# Mutating a nanobody against an Arthrobacter ABC transporter

An aspartate in a loop marks this site on an ABC transporter from Arthrobacter (the sequence may cover just one domain). The starting nanobody meets it with two basic side chains, while also covering nearby tryptophans and a glycine-rich stretch. All structures here are computed, so read every binding outcome as a prediction rather than a measurement.

Target: MELMGQVEHHDQLRAWARGDITAEAAVELLIRAFGGRFADRGNAWVVPDEPSAWVDWEKIPEWTGGLSGGERRFLLLAASLGGGEPADLSDVSMLDYALQDLLLDALRHAGGRRVF

Starting nanobody: EVQLVESGGGQVETGGSLRLSCQASGSISDFNRAAWFRQRPGKEREFVATINRDGDITTYGSSVKGRFTISRDNAKSTVYLQMNSLKPEDTAVYYCYAKRLGSRSWGQGTQVTVSS

Computed backbone of the complex, before any changes:
Amino acid sequence: MELMGQVEHHDQLRAWARGDITAEAAVELLIRAFGGRFADRGNAWVVPDEPSAWVDWEKIPEWTGGLSGGERRFLLLAASLGGGEPADLSDVSMLDYALQDLLLDALRHAGGRRVF
Amino acid sequence: EVQLVESGGGQVETGGSLRLSCQASGSISDFNRAAWFRQRPGKEREFVATINRDGDITTYGSSVKGRFTISRDNAKSTVYLQMNSLKPEDTAVYYCYAKRLGSRSWGQGTQVTVSS
């Protein structure tokens, strides 16, 4: 069963981000949205450092061309929060309500309310 | 935009030590994360070490853990990497990185060469 490996992987990403409050929030966006697909080891921006991993936020804009509009908008906002990549904040209005709620939690965390 | 300039690179024998410095052109006290990355010959850029704003949480790449120490001096706007027990596989261009919400900067890199 792969479930324990996924939990360990997610915890390794969290440990990598620890101490950097905006990266902490953005890693939670990757883990919690879309079933965790964008936190998976197969993504170009999830860089192996076995047994751990880290996120290269600068790769996200480069690798979103095949995604749905909603997926792409969400990921670009996550890259901005986590790594300072350019993003269009008006894209928030184009997300479904569940993704908007998650992003609001991420912003509260980044602002010092350690929601996660 | 804050500019970052690395120094302290050079050639050293296996088992030797080097200390890299990264001088910022302005204050880095509000940067959430400072870090060192490296690019080894023929490889993608990889994470080496990070340090949070307060300097009390550090994270290291698996290949350097126990040998390298990152630190920062916010009053001097400087980030350091103490590299001990150097190995030929540590040969790389080392890049300084600093990030805050909505902004991030890279240095131009400093070459470290470890000879047998």
């Amino acid at each position: 069963m792969e479930l324990m490996g996924q939990v360990e992987h997610h915890d390794q990403l969290r440990a990598w981000a620890r101490g950097d409050i905006t990266a902490e929030a953005a890693v939670e966006l990757l883990i919690r949205a879309f079933g965790g697909r964008f936190a998976d080891r197969g993504n170009a921006w999830v860089v192996p450092d076995e047994p751990s991993a880290w996120v290269d936020w600068e790769k996200i804009p480069e690798w979103t061309g095949g995604l749905s509009g909603g997926e792409r908008r969400f990921l670009l906002l996550a890259a901005s929060l986590g790594g300072g990549e350019p993003a269009d904040l008006s894209d928030v209005s184009m997300l479904d309500y569940a993704l908007q709620d998650l992003l609001l939690d991420a912003l509260r965390h980044a602002g010092g309310r350690r929601v996660f | 935009e804050v500019q970052l300039v690395e120094s302290g690179g050079g050639q050293v024998e296996t088992g030797g030590s080097l200390r890299l410095s990264c001088q910022a052109s302005g204050s880095i006290s509000d940067f959430n994360r400072a870090a060192w990355f490296r690019q080894r010959p023929g490889k993608e850029r990889e994470f080496v070490a990070t340090i949070n704003r307060d300097g009390d949480i550090t994270t290291y790449g698996s290949s350097v853990k126990g040998r390298f120490t990152i630190s920062r001096d916010n009053a001097k706007s400087t980030v350091y990497l103490q590299m001990n027990s150097l190995k030929p596989e540590d040969t790389a261009v080392y890049y300084c990185y600093a990030k805050r919400l909505g902004s991030r900067s890279w240095g131009q890199g400093t070459q470290v060469t470890v000879s047998s």

Numbering is sequential along each chain, with no antibody scheme applied. Mutations are always in the binder, and each trial is compared with the best design so far, called the reference.

## Trial 1: p.Ile57Asp

For p.Ile57Asp, predicted binding deteriorates sharply relative to the reference. Ile57, in CDR2, rests against the target's loop residues Arg18 and Gly19. An aspartate beside an arginine looks attractive, but the mutant yields no reliable complex. The likely lesson is that nonpolar contact matters more here than a possible charge pair.

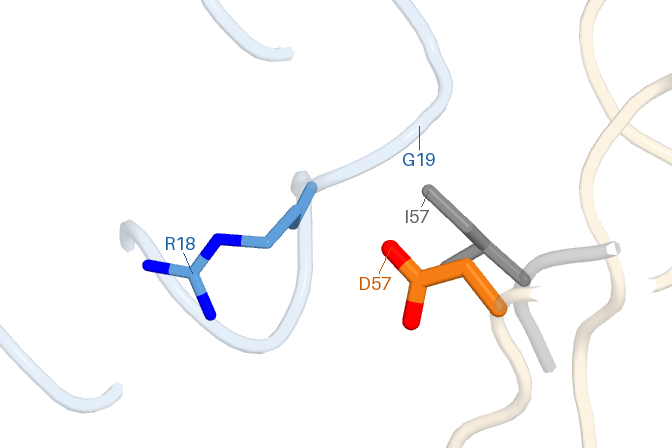
Close-up of p.Ile57Asp by target Arg18 and Gly19, with the old side chain gray, the new one orange and target residues blue. Here and below, any dashes link polar atoms that lie close in one sampled model; some don't hold up in repeat predictions, and the text doesn't count them.

## Trial 2: p.Asn52Thr and p.Leu101Tyr

The p.Asn52Thr, p.Leu101Tyr mutant is expected to bind much less avidly than the reference. Asn52 in CDR2 lies against target Gly19, and Leu101 in CDR3 only grazes target Leu81. Either the branched threonine or the bulky tyrosine could fit poorly, but with no dependable pose we cannot say which.

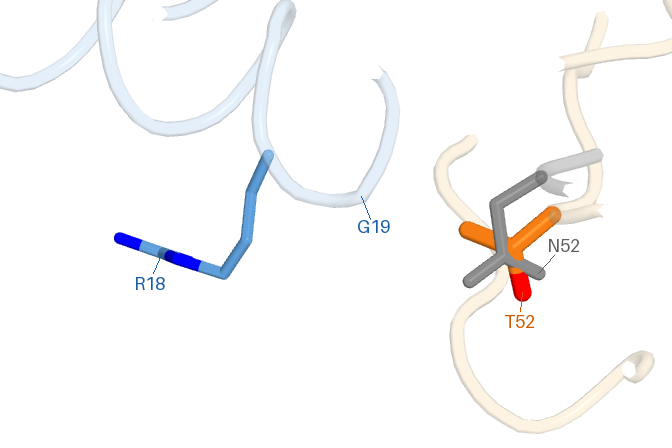
Close-up of p.Asn52Thr with target Arg18 and Gly19.

## Trial 3: p.Ile57Gly and p.Leu101Val

With p.Ile57Gly and p.Leu101Val, computed binding comes out far weaker, and the binder's placement is uncertain. Glycine removes the side chain covering target Arg18 and Gly19, while valine shortens one that hardly reaches Leu81. The loss at position 57 is the likelier cause, though the two are not separated.

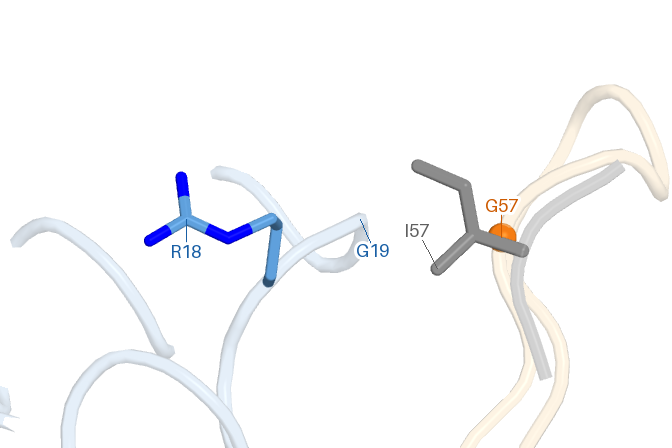
Close-up of p.Ile57Gly with target Arg18 and Gly19.

## Trial 4: p.Lys99Arg and p.Arg104Gln

With p.Lys99Arg and p.Arg104Gln present, the predicted hold loosens greatly. Both positions are in CDR3. Lys99 forms a salt bridge with target Asp20, hydrogen-bonds to Thr22 and the Gly82 backbone, and lies along Gly82 and Gly83. Arg104 pairs with target Glu58 and Glu85 and leans on Gly84.

No credible pose emerges. Arginine's broad, flat tip may not fit where lysine's compact one does, and neutral glutamine cannot form salt bridges.

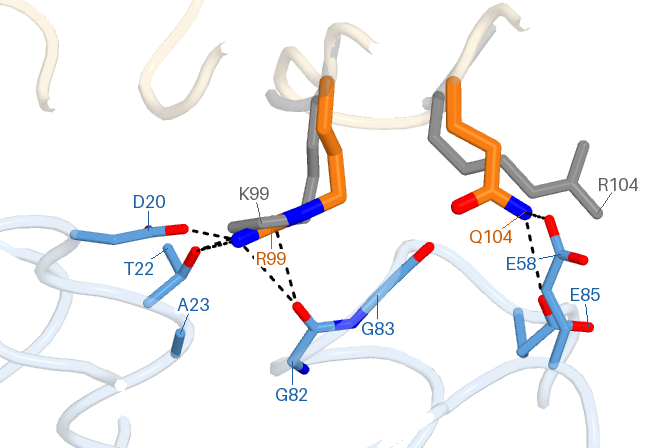
Close-up of p.Lys99Arg and p.Arg104Gln with target Asp20, Thr22, Glu58, Gly82 and Glu85 among the residues drawn.

## Trial 5: p.Arg33Ser

Put simply, p.Arg33Ser is predicted to make the binder stick more tightly, and it becomes the reference. Arg33 in CDR1 has a salt bridge to target Asp20, touches Trp16 and hydrogen-bonds to the backbone of Trp16 and Ala17. Serine only nestles against Asp20 and hydrogen-bonds to it.

Why would giving up contacts help? Perhaps Lys99 already satisfies the aspartate's charge, so a small hydroxyl serves without crowding in another long cation.

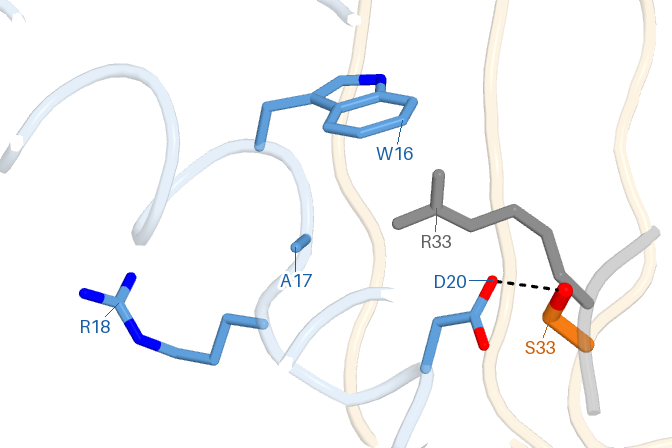
Close-up of p.Arg33Ser with target Trp16, Ala17, Arg18 and Asp20.

## Trial 6: p.Ile57Thr and p.Ser103Thr

The modelled interaction suffers with p.Ile57Thr and p.Ser103Thr. Thr57 still meets target Arg18 and Gly19, and position 103 in CDR3 brushes Gly84 both before and after. The contacts do not explain the drop, although threonine does offer less nonpolar surface than isoleucine.

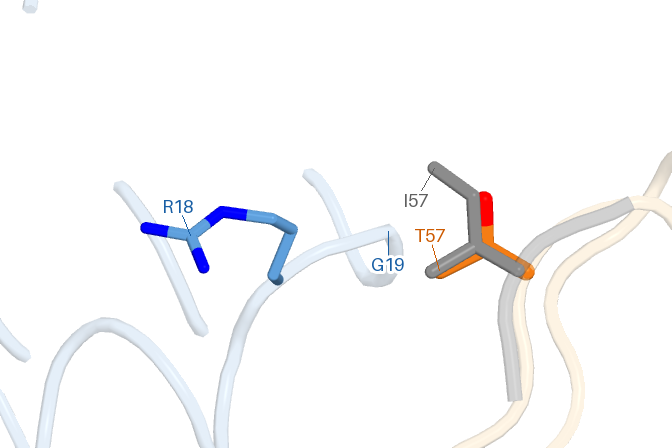
Close-up of p.Ile57Thr with target Arg18 and Gly19.

## Trial 7: p.Ser33Leu and p.Tyr97Phe

For p.Ser33Leu with p.Tyr97Phe, predicted binding deteriorates badly. Each mutation removes a hydroxyl. Leu33 touches target Asp20 but cannot hydrogen-bond to it, and Phe97 in CDR3 loses the tyrosine's faint contact with Gly83.

Binder Arg104 gains a bond to the Gly83 backbone, but Asn32, Thr59 and Lys99 lose contacts with target Thr22, Trp16 and Gly82, respectively. A greasy side chain against a carboxylate is a plausible culprit.

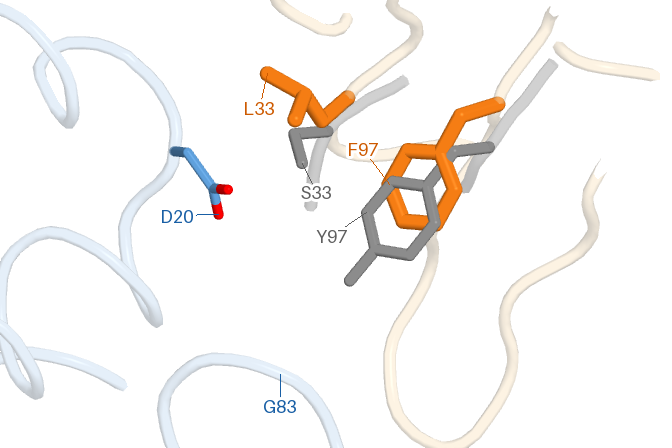
Close-up of p.Ser33Leu and p.Tyr97Phe with target Asp20 and Gly83.

## Trial 8: p.Ser29Glu and p.Asn32Asp

The p.Ser29Glu, p.Asn32Asp mutant should bind far less avidly in the model. Both mutations add negative charge to CDR1. Position 29 has no lasting target contact either way, but Asp32 drops the hydrogen bond Asn32 makes to target Thr22. Binder Lys99 also stops lying against Gly82 and Gly83.

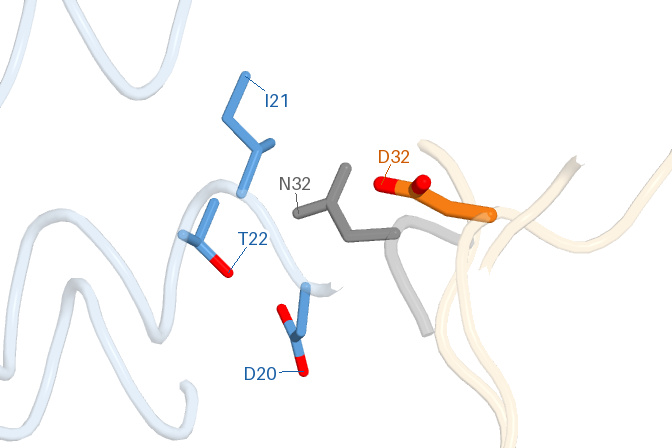
Close-up of p.Asn32Asp with target Asp20, Ile21 and Thr22.

## Trial 9: p.Asn32Asp

With p.Asn32Asp alone, predicted binding comes out much weaker, so this mutation suffices for a large loss. The bond to target Thr22 disappears again, binder Ser33 leaves Asp20, and Lys99 loses its close fit on Gly82. In this CDR1, the new carboxylate may sit where target Asp20 repels it.

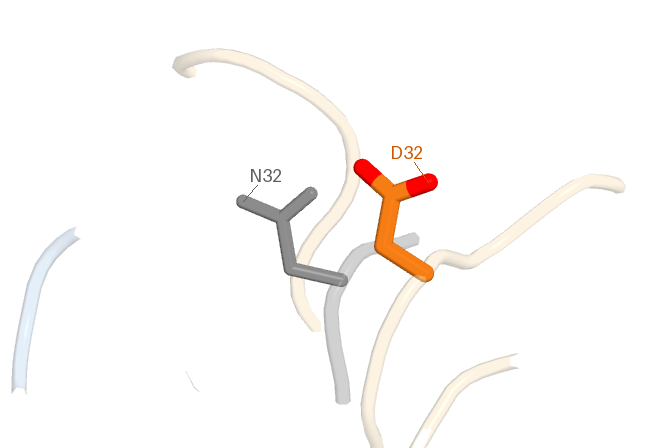
Close-up of p.Asn32Asp, with the old binder laid onto the new pose and no target residue near enough to draw.

## Trial 10: p.Lys99Asn and p.Gly102Lys

Given p.Lys99Asn and p.Gly102Lys, the binder's hold is predicted to loosen drastically, and no pose can be trusted. Asparagine lacks the reach and charge Lys99 brings to target Asp20, Thr22 and Gly82. A lysine replacing CDR3's Gly102, which skims target Ser80 and Gly84, restores the net charge but presumably in an unhelpful place.

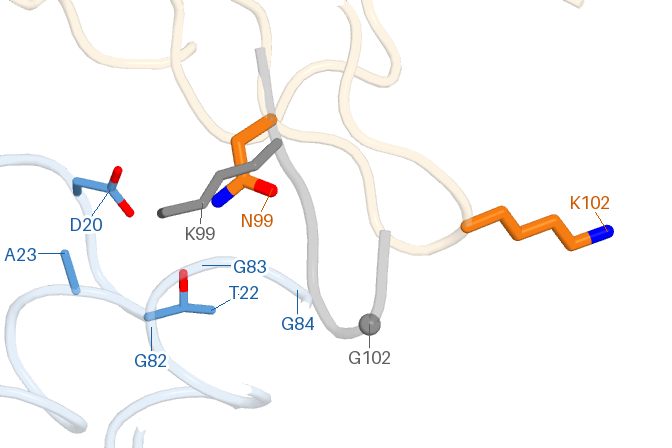
Close-up of p.Lys99Asn and p.Gly102Lys with target Asp20, Thr22, Ala23 and Gly82 through Gly84.

## Trial 11: p.Asn32Asp and p.Ala34Leu

Together, p.Asn32Asp and p.Ala34Leu make the binder stick more tightly in the prediction, and both join the reference. Asp32 trades the Thr22 hydrogen bond for light contact with target Gly19 through Thr22, and binder Lys99 gains contact with Gly84.

Trial 9 tests Asp32 on the same reference, so Leu34 makes the difference. Yet position 34, also in CDR1, has no stable target contact as alanine or leucine. It may reposition the loop from within so that aspartate fits.

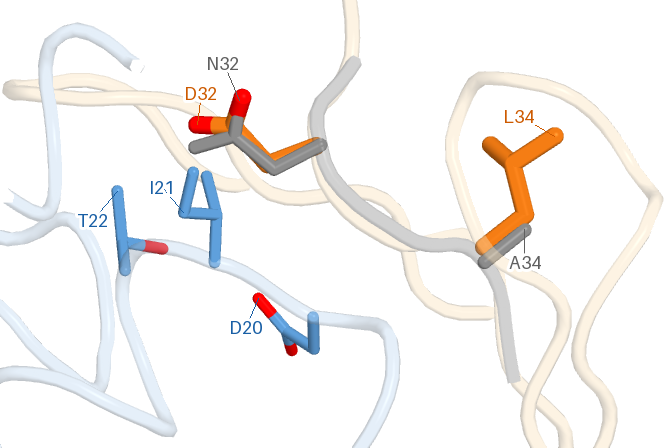
Close-up of p.Asn32Asp and p.Ala34Leu with target Asp20, Ile21 and Thr22.

## Trial 12: p.Ile57Leu and p.Leu101Arg

The computed interaction suffers heavily with p.Ile57Leu and p.Leu101Arg. Leu57 keeps target Arg18 but loses Gly19, suggesting that shape matters as well as greasiness. Leu101 now rests on target Leu81, a nonpolar contact that arginine abandons.

Binder Arg104 gains a bond to the Gly83 backbone, while Tyr97 loses its own bond there. Ser33 also loses its bond to Asp20, and Lys99 its close fit on Gly82.

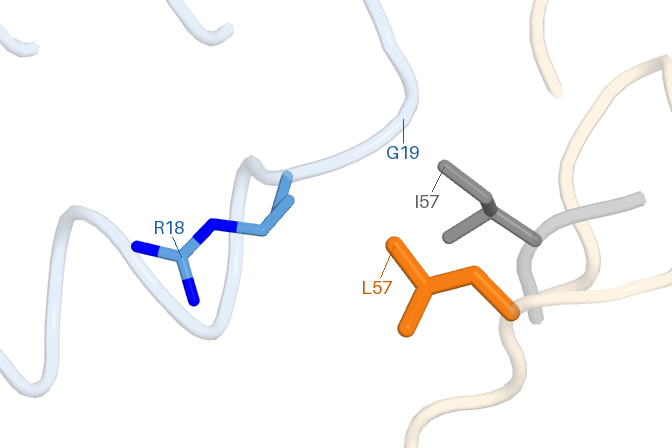
Close-up of p.Ile57Leu with target Arg18 and Gly19.

## Trial 13: p.Ser29Glu

For p.Ser29Glu, predicted binding is essentially unchanged, and the reference keeps its serine. Neither side chain engages the target consistently, which probably explains why this CDR1 position tolerates a charge.

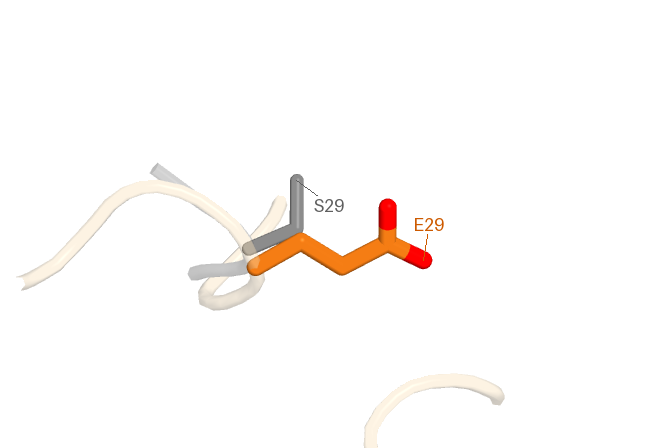
Close-up of p.Ser29Glu, with no target residue near enough to draw.

## Trial 14: p.Tyr97Arg and p.Leu101Val

The p.Tyr97Arg, p.Leu101Val mutant is expected to bind more avidly, and it becomes the reference. Arg97 gives up tyrosine's hydrogen bond to the target's Gly83 backbone and finds no steady partner. Val101 keeps target Leu81 and adds Thr22.

Binder Asp32 now sits against Thr22 and hydrogen-bonds to it, and Asn52 bonds to the Gly19 backbone, although Lys99 loses Gly84. Compact valine may let the loops seat better, or Arg97 may complement the acidic surface from a distance. Neither is tested alone.

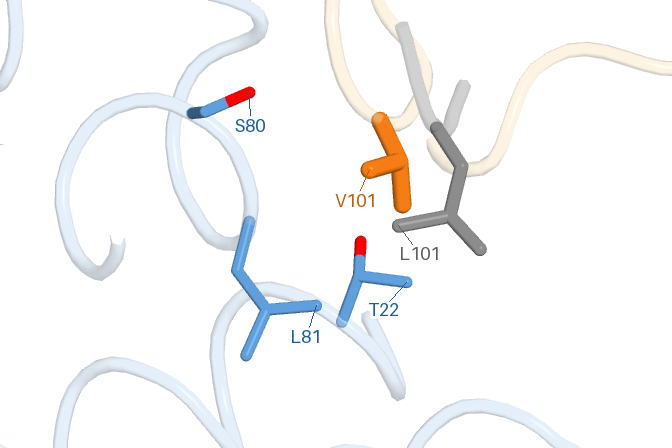
Close-up of p.Leu101Val with target Thr22, Ser80 and Leu81.

## Trial 15: p.Asn52Gln and p.Arg104Gln

With p.Asn52Gln and p.Arg104Gln, predicted binding comes out far weaker, and the model cannot place the binder reliably. Glutamine at 52 may be too long to keep asparagine's bond to the target's Gly19 backbone. At 104, it lacks the charge for target Glu58 and Glu85.

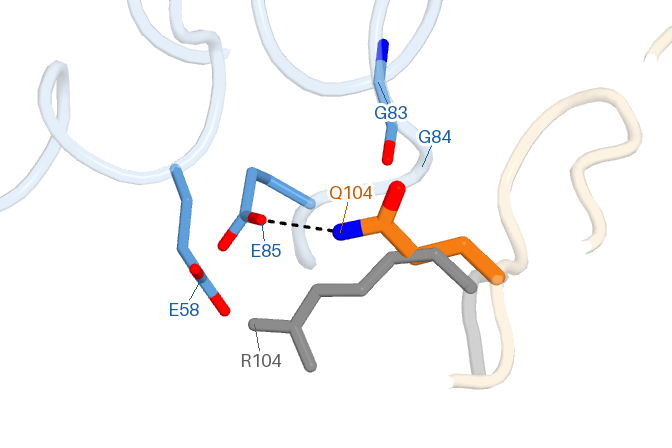
Close-up of p.Arg104Gln with target Glu58, Gly83, Gly84 and Glu85.

## Trial 16: p.Ser33Thr

Once p.Ser33Thr is present, the modelled hold loosens greatly. Threonine keeps a hydroxyl and still touches target Asp20, but no longer hydrogen-bonds to it. Binder Asp32 leaves Thr22 and Asn52 loses its bond to Gly19, despite a new salt bridge from Arg97 to target Glu58. An extra methyl seems enough to upset this snug spot.

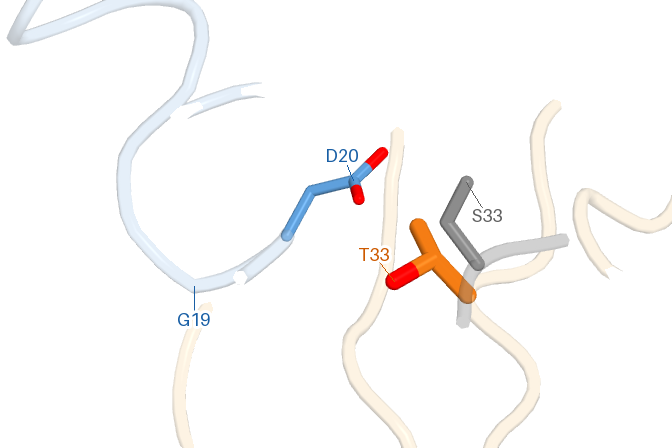
Close-up of p.Ser33Thr with target Gly19 and Asp20.

## Trial 17: p.Lys99Asn and p.Arg104Met

Put simply, p.Lys99Asn with p.Arg104Met is predicted to make the binder stick far less tightly. Asn99 only skims target Asp20, Thr22 and Gly82. Met104 lies against Gly83, without arginine's salt bridges to Glu58 and Glu85.

Binder Arg97 picks up Asp20 and Asp32 touches Ile21, but Asn52, Ser62 and Gly102 lose bonds to the target backbone at Gly19, Asp49 and Ser80, respectively. A substitute salt bridge apparently cannot replace the original network.

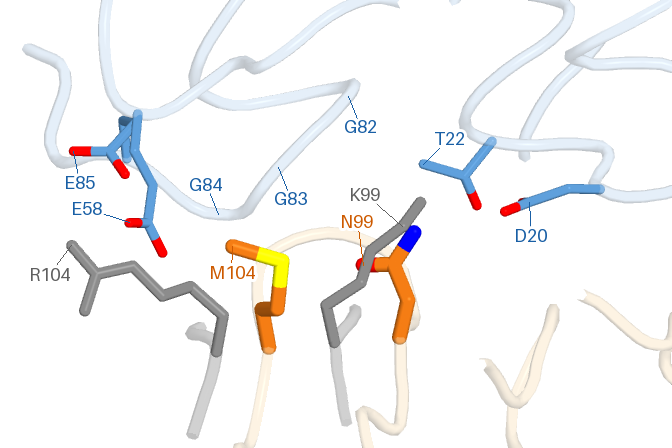
Close-up of p.Lys99Asn and p.Arg104Met with target Asp20, Thr22, Glu58, Gly82 through Gly84 and Glu85.

## Trial 18: p.Lys99Ser and p.Val101Arg

The predicted interaction suffers severely with p.Lys99Ser and p.Val101Arg, leaving no convincing pose. Serine is presumably too short to link target Asp20, Thr22 and Gly82. Arginine puts a long, charged side chain where valine fits against Thr22 and Leu81. Either could be responsible.

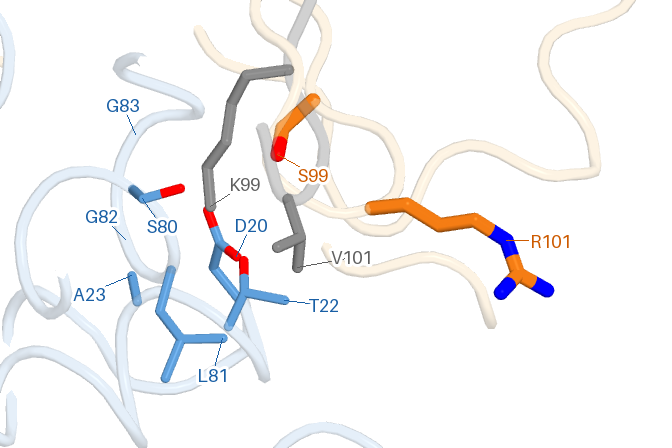
Close-up of p.Lys99Ser and p.Val101Arg with target Asp20, Thr22, Leu81 and Gly82 among the residues drawn.

## The resulting design

The overall best is the design from trial 14, carrying p.Asn32Asp, p.Arg33Ser, p.Ala34Leu, p.Tyr97Arg and p.Leu101Val. Its interface is modelled with confidence, and it is predicted to bind far better than the start.

Final nanobody: EVQLVESGGGQVETGGSLRLSCQASGSISDFDSLAWFRQRPGKEREFVATINRDGDITTYGSSVKGRFTISRDNAKSTVYLQMNSLKPEDTAVYYCRAKRVGSRSWGQGTQVTVSS

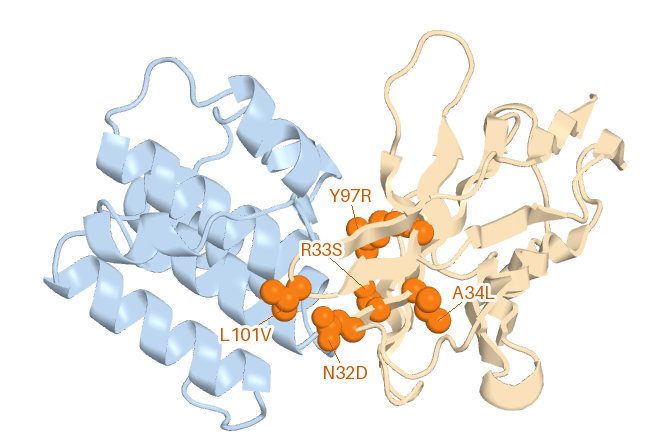
The whole final complex, with the target pale blue, the binder pale orange and side chains that differ from the start as orange spheres.

## What this target wants

The predictions favor precisely placed positive charges: binder Lys99 between target Asp20, Thr22 and Gly82, and Arg104 at Glu58 and Glu85. Every variant replacing either fares far worse, though each carries a second mutation.

Around the Asp20 loop, they favor a small, unbranched serine at binder position 33, a short amide at 52 and isoleucine's nonpolar shape at 57. Asp32 is favored only alongside Leu34. Compact Val101 suits target Thr22 and Leu81, with credit shared with Arg97.

The framework contributes too, though it is never mutated. Binder Phe37, Phe47 and CDR2's Thr59 cover the target's Trp16 and Trp54 patch. Binder Glu44 pairs with target Lys59, Arg45 with Asp56 and Glu58, Ser62 with Asp49, and Trp106 with Glu58.

On these predictions, avoid extra bulk at 33, an acid at 57 and large side chains at 101, and do not assume that a charge moved along CDR3 will do the same job.